The target is a TetR-like C-terminal domain-containing protein from Actinomycetes, possibly a single domain of it: MFTHIVDLPFATAEAPPALQEAFGELRETVRPLVRDDETEADLEALTEVFWGGLHGLVTLTRNGRFRPEHHDRRMALLLDRLSR

The starting design is a 93-residue minibinder: QSAKERAIDALEQFEEILEKIDDAANSDDEKYRRFFRKNKKFRKELSFLIRALRKLQKFVSEDDLTEEDYEFALDFVEDFKVFAAFMLKLVAQ

The two are predicted to dock like this:
Amino acid sequence: MFTHIVDLPFATAEAPPALQEAFGELRETVRPLVRDDETEADLEALTEVFWGGLHGLVTLTRNGRFRPEHHDRRMALLLDRLSR
Amino acid sequence: QSAKERAIDALEQFEEILEKIDDAANSDDEKYRRFFRKNKKFRKELSFLIRALRKLQKFVSEDDLTEEDYEFALDFVEDFKVFAAFMLKLVAQ
Repeated sequence: MFTHIVDLPFATAEAPPALQEAFGELRETVRPLVRDDETEADLEALTEVFWGGLHGLVTLTRNGRFRPEHHDRRMALLLDRLSR
Repeated sequence: QSAKERAIDALEQFEEILEKIDDAANSDDEKYRRFFRKNKKFRKELSFLIRALRKLQKFVSEDDLTEEDYEFALDFVEDFKVFAAFMLKLVAQ
């Protein structure tokens, strides 16, 4: 029996279609933040910055690297600065 | 617990959080109506999360997914579950 061994990076053509579509929903939420002189590649990268930032906040808080009392403040800043 | 079962459980938790926010967003309660009027981008964020949830729910219902496919869905869902929980906390205050 063969197991499927694939690197499944986020937001790439190699990711499962449904995950690509979910990432696409995030991209459209981020799109209003892109400046007029920025490209589609900049939008893609900004979308990755948002998810990467969220992932970092979640995991670094969970493993004790970040102060737990700042969690709500960090989330509020993310919501305010990267989803406006 | 298999990756599939973990993904289904995570999606159920994510859905439960989003349903509570959506209930508040459609409530006749003046507290909630004022909150969403003052925080108009909350409806856009809620809409995004609901659409992402539905796409992932459809995905995990398919028959030919690998363990890695479920783990990939879990990465997204677990992070955005925390984001949604924070949104719910703000609405409930």

The site is mostly helical. The binder's helix 3 lies along target Glu21, Ala22, Glu25 and Thr29, while its helix 4 covers a largely nonpolar surface that includes target Phe50, Trp51, Leu54, Met75 and Leu79. Every structure and outcome here is a computed prediction, not a measurement. Each step makes substitutions in the template, the best design so far.

Q: What happens when binder phenylalanine 76 goes to asparagine and lysine 89 to arginine?

A: The modelled interface deteriorates sharply, and both substitutions are dropped. In helix 4, Asn76 still touches target Trp51 but loses Ala22, while Arg89 keeps the salt bridge to target Asp72 without the close packing. Binder Phe80 also loses target Leu26 and Phe50. A small polar group in nonpolar surroundings is a plausible cause, though the two substitutions are not tested apart.

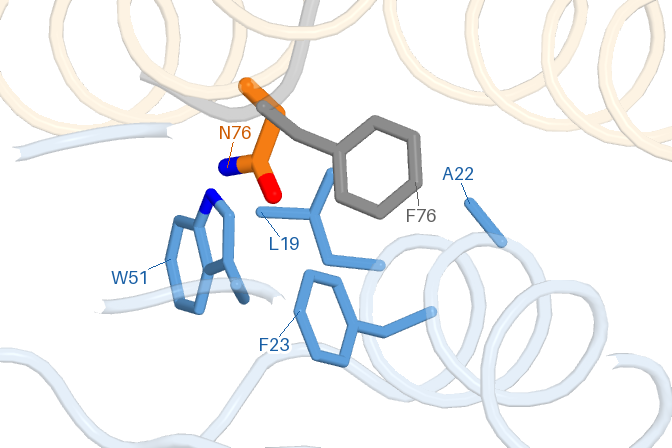
Phenylalanine 76 (gray) to asparagine (orange), with target Leu19, Ala22, Phe23 and Trp51 in blue. These views use one predicted model apiece and draw its polar contacts as dashes; the text counts only contacts that most of the models share.

Q: What does phenylalanine 48 to histidine do in helix 3?

A: It improves the modelled interface and enters the template. Phe48 rests against target Glu25, Leu26 and Thr29. His48 trades Leu26 for Glu28 and adds a hydrogen bond to Glu25, while binder Ala52 settles against target Ala22 and Glu25. A ring that can donate a hydrogen bond probably suits this acidic stretch better than a purely nonpolar one.

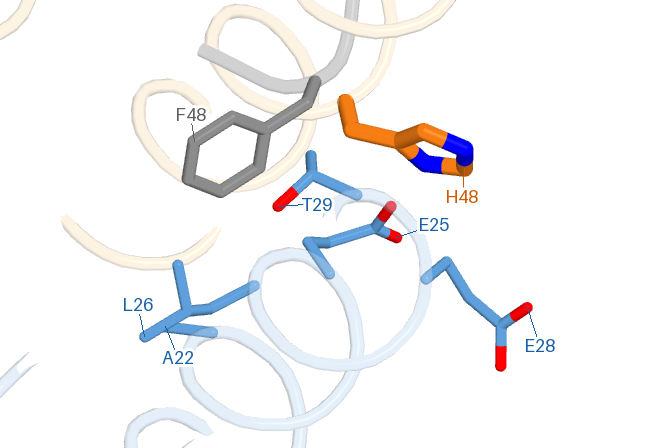
Phenylalanine 48 to histidine, beside target Glu25, Leu26, Glu28 and Thr29.

Q: And glutamate 30 to proline, in helix 2?

A: The modelled interface is essentially unchanged, so the template stands. Neither side chain makes a lasting contact with the target. Proline often disrupts helices, but no cost shows up at this interface.

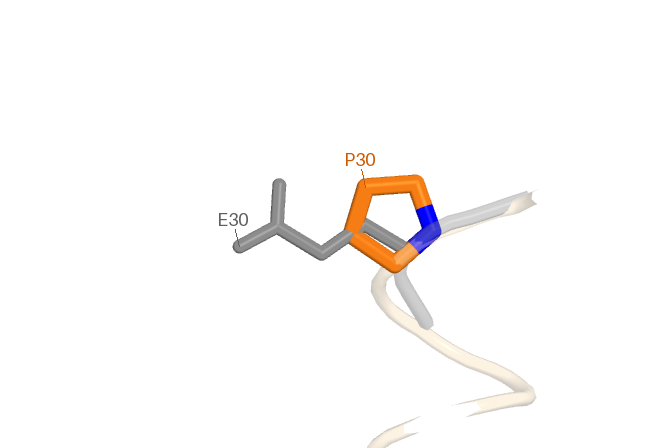
Glutamate 30 to proline, with no target residue near enough to draw.

Q: What follows from glutamate 78 to glutamine, in helix 4?

A: The modelled interface holds level, and Glu78 stays. Glutamate forms a salt bridge with target Arg62, whereas neutral glutamine only grazes it. This suggests that the charge pair contributes little.

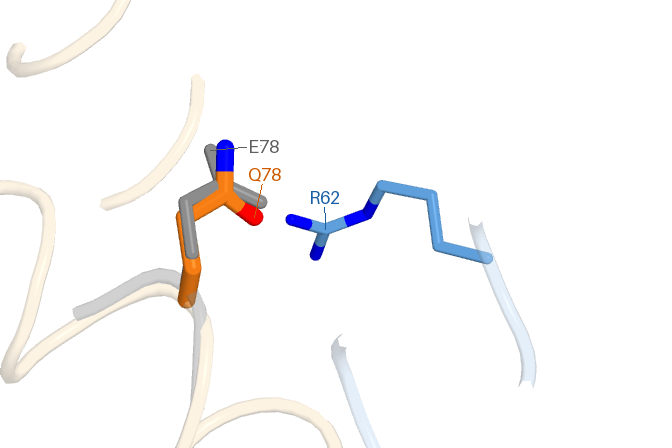
Glutamate 78 to glutamine, facing target Arg62.

Q: How does phenylalanine 76 to histidine fare?

A: The modelled interface deteriorates, and the template keeps Phe76. Histidine retains the contact with target Trp51 but not with Ala22, and neighbouring binder Phe80 loses target Phe50 and Trp51. The substitution that helps beside the target's glutamates hurts here, probably because a polar ring is poorly satisfied among nonpolar side chains.

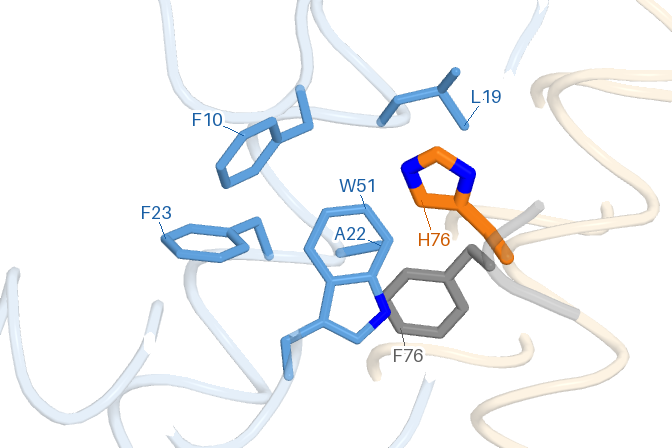
Phenylalanine 76 to histidine, among target Phe10, Leu19, Ala22, Phe23 and Trp51.

Q: What about phenylalanine 83 to leucine, further along helix 4?

A: This step leaves the modelled interface much as it is and is not carried forward. Leucine meets the same target residues as phenylalanine: Phe50, Leu54, Met75 and Leu79. That patch appears to accept a sizeable nonpolar side chain with or without a ring.

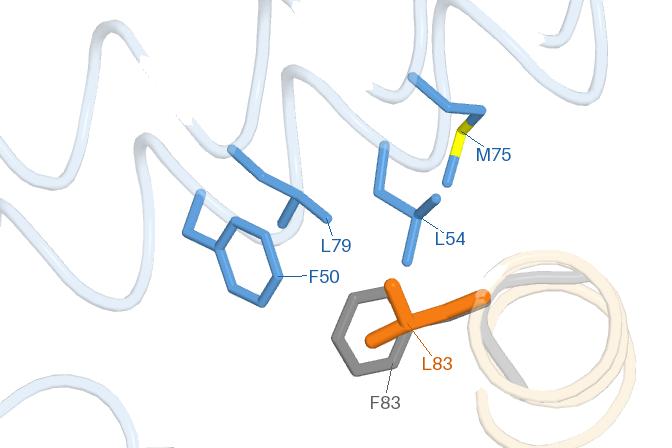
Phenylalanine 83 to leucine, with target Phe50, Leu54, Met75 and Leu79.

Q: What comes of leucine 56 to tyrosine together with glutamate 68 to isoleucine?

A: The modelled interface deteriorates, and neither is kept. Leu56 in helix 3 sits against target Ala22, but Tyr56 finds no stable partner, and binder Ala52 loses Ala22 too. In helix 4, Glu68 brushes target Val6, Asp7 and Leu8, while Ile68 makes no consistent contact. Tyrosine may be too bulky where the helices meet, although either substitution could be responsible.

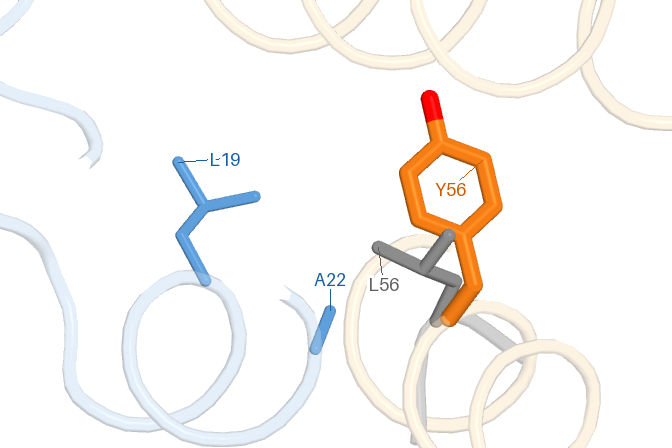
Leucine 56 to tyrosine, near target Leu19 and Ala22.

Q: What if lysine 55 goes to tyrosine and phenylalanine 72 to methionine?

A: There is no clear change in the modelled interface, and none in the template. Tyr55 in helix 3 gives up lysine's salt bridge to target Glu25 but lies against Glu21, Ala22 and Glu25. Met72 in helix 4 keeps target Leu19 and exchanges Leu8 and Phe10 for Pro16. The gains and losses may cancel.

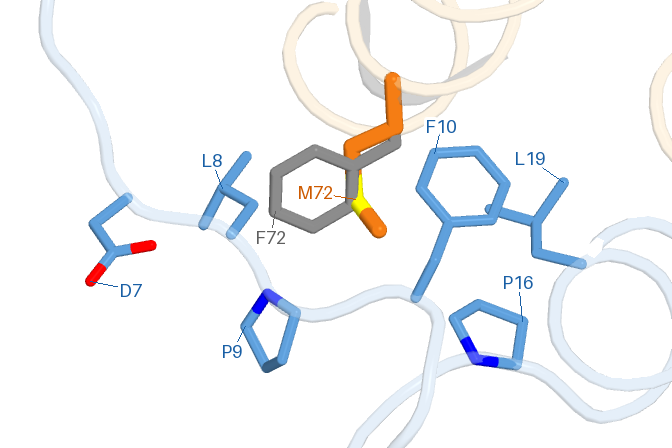
Phenylalanine 72 to methionine, with target Leu8, Phe10, Pro16 and Leu19.

Q: How do histidine 48 to asparagine and phenylalanine 80 to glutamine work out?

A: With this pair the modelled interface deteriorates, so both are discarded. Asn48 touches only target Thr29, losing Glu28 and the hydrogen bond to Glu25. Phe80 in helix 4 nestles among target Leu26, Phe50, Trp51 and Leu54, a cluster that Gln80 hardly reaches. Either the lost hydrogen bond or the lost nonpolar packing could matter.

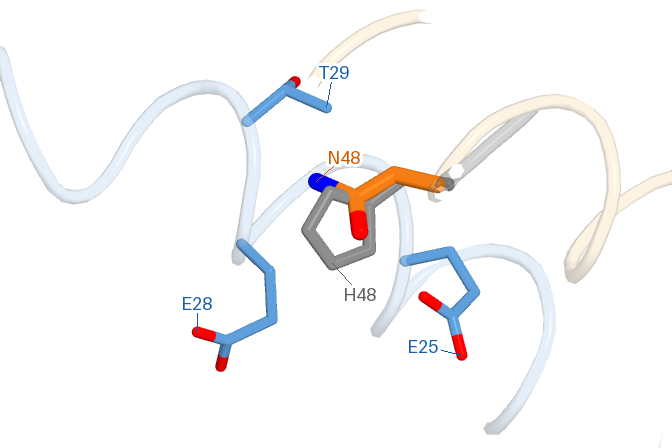
Histidine 48 to asparagine, beside target Glu25, Glu28 and Thr29.

Q: What is the effect of phenylalanine 59 to valine with leucine 65 to tyrosine?

A: The modelled interface improves, and both join His48 in the template. Phe59 in helix 3 spans target Pro16, Ala18 and Leu19, whereas Val59 touches only Leu19. In the binder's loop, Tyr65 now rests on target Pro16, where Leu65 has no steady contact. Binder Asp69 also gains target Pro16 and Leu19, and binder Lys55 switches its salt bridge from target Glu25 to Glu21. Aromatic rings stack well on proline, and valine may make room for this arrangement, but the credit belongs to the pair.

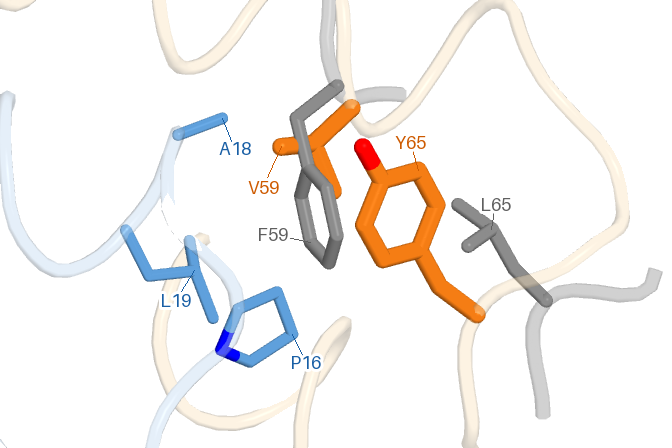
Phenylalanine 59 to valine and leucine 65 to tyrosine, around target Pro16, Ala18 and Leu19.

Q: What does glutamate 78 to glutamine do on this template?

A: Once more the modelled interface is about the same, and the substitution is left out. The salt bridge to target Arg62 gives way to glancing contacts with Val58 and Arg62, again implying that it is dispensable.

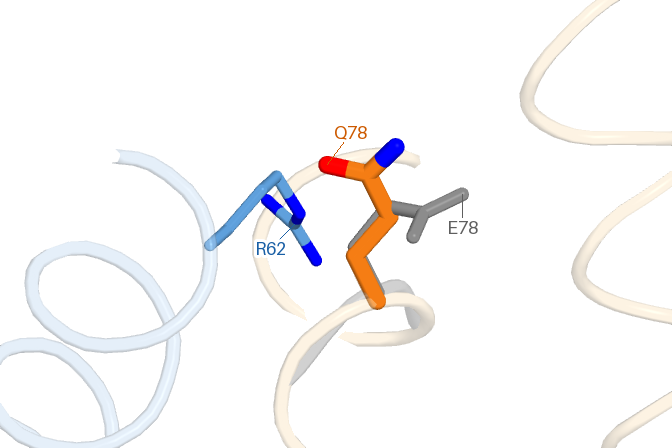
Glutamate 78 to glutamine, next to target Arg62.

Q: And phenylalanine 76 to histidine on this template?

A: The modelled interface deteriorates again, so Phe76 remains. Histidine keeps target Trp51 and even adds Phe23, while contacts shift along helix 3, where binder Ala52 loses target Ala22. Touching more neighbours is not necessarily better, and the ring's polarity remains the likely problem.

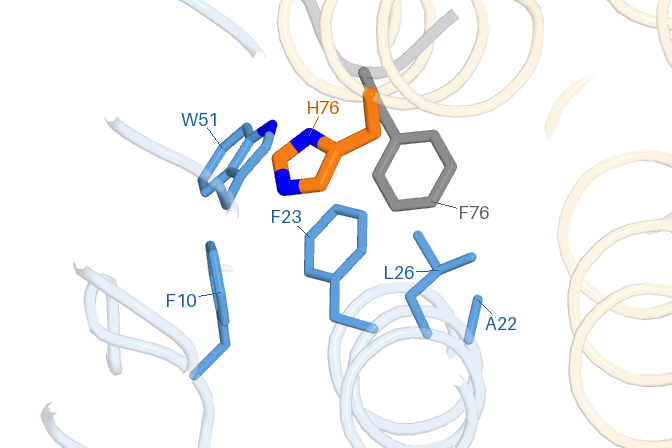
Phenylalanine 76 to histidine, with target Ala22, Phe23, Leu26 and Trp51.

Q: How does phenylalanine 76 to leucine compare?

A: The modelled interface holds steady, and the template is not replaced. Leucine contacts target Trp51 as phenylalanine does. Binder Ala52 loses target Ala22 here too, so that loss alone is unlikely to explain the histidine result. Nonpolar character seems to count for more than a ring at position 76.

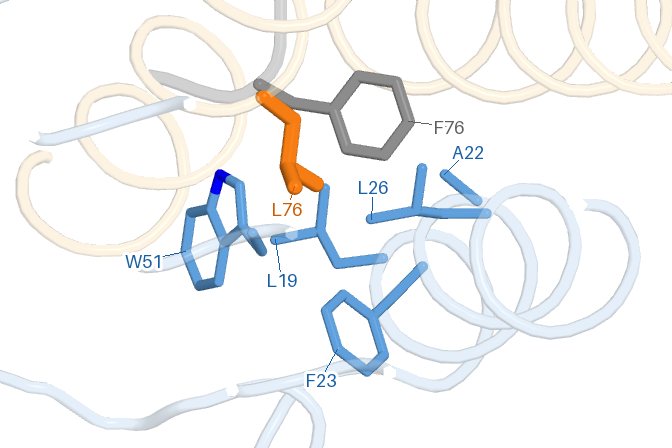
Phenylalanine 76 to leucine, among target Leu19, Ala22, Phe23, Leu26 and Trp51.

Q: What happens when phenylalanine 76 to leucine is combined with glutamate 78 to glutamine?

A: Together they make no appreciable difference to the modelled interface and are not adopted. Leu76 stays against target Trp51, and Gln78 replaces the salt bridge to target Arg62 with a hydrogen bond. Both keep their partners, which may be why the combination is tolerated.

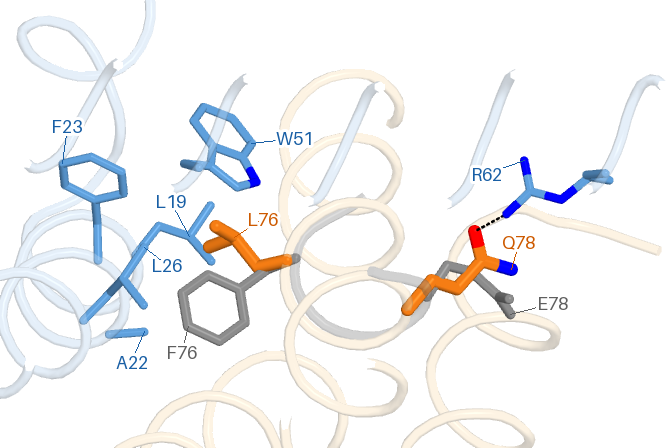
Phenylalanine 76 to leucine and glutamate 78 to glutamine, with target residues including Trp51 and Arg62.

Q: What results from alanine 52 to lysine and aspartate 69 to arginine?

A: The modelled interface deteriorates greatly, and the pair is rejected. Lys52 in helix 3 keeps alanine's contacts and adds a salt bridge to target Glu21. Arg69 in helix 4 keeps target Pro16, loses Leu19 and hydrogen bonds to the backbone of Glu14. Meanwhile binder His48 loses its hydrogen bond to target Glu25 and its contacts with Glu28 and Thr29, and binder Glu45 comes near the like charge of target Glu25. One or both long side chains may shift the binder, at a cost that outweighs the new polar contacts.

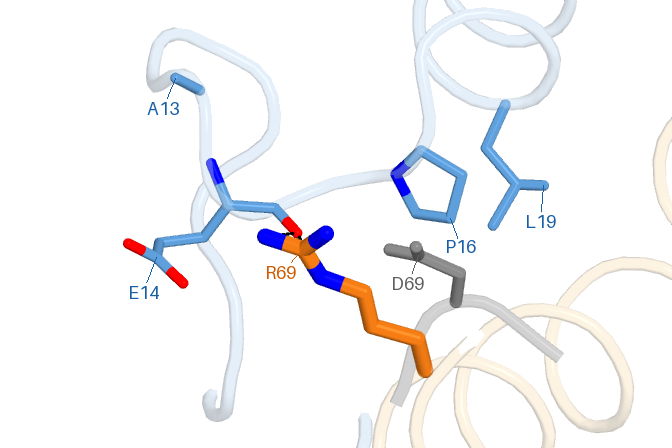
Aspartate 69 to arginine, near target Ala13, Glu14, Pro16 and Leu19.

Q: What about lysine 55 to histidine with valine 59 to isoleucine?

A: The modelled interface neither improves nor deteriorates appreciably, and the template stands. Binder His55 loses lysine's salt bridge to target Glu21 but touches Glu21 and Ala22. Ile59 keeps target Leu19 and adds Ala18. The extra packing may offset the lost charge pair, or neither may matter much.

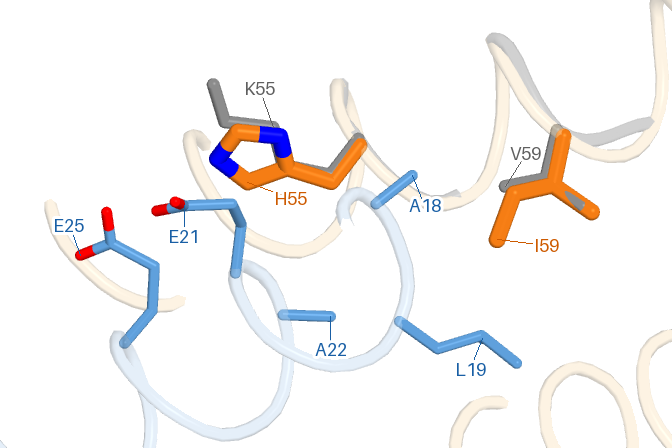
Lysine 55 to histidine and valine 59 to isoleucine, along target Ala18, Leu19, Glu21 and Ala22.

The best design overall carries phenylalanine 48 to histidine, phenylalanine 59 to valine and leucine 65 to tyrosine: QSAKERAIDALEQFEEILEKIDDAANSDDEKYRRFFRKNKKFRKELSHLIRALRKLQKVVSEDDYTEEDYEFALDFVEDFKVFAAFMLKLVAQ

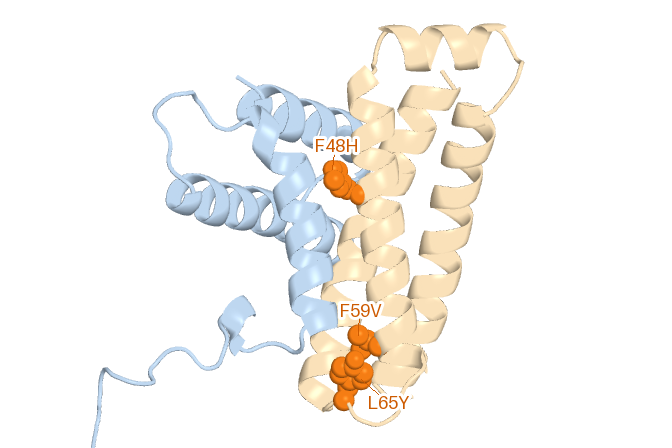
The final complex, with the target pale blue, the binder pale orange and the substituted side chains as orange spheres.

The predictions favor a binder with a nonpolar face on helix 4, where Phe72, Phe76, Phe80, Phe83 and Phe86 cover the target surface around Trp51, Leu54 and Met75. Leucine serves about as well at binder position 76 or 83. Binder Asp79 hydrogen bonds to target Trp51 and His55, though no step tests it. In helix 3 the predictions favor histidine at 48, facing target Glu25, and valine at 59 paired with a loop tyrosine at 65, near target Leu19 and Pro16. The salt bridges from binder positions 55 and 78 appear replaceable.

The clearest thing to avoid is a polar side chain at binder position 76. Paired substitutions also caution, less certainly, against Gln80 with Asn48, bulky Tyr56 with Ile68, and long positive side chains at 52 and 69.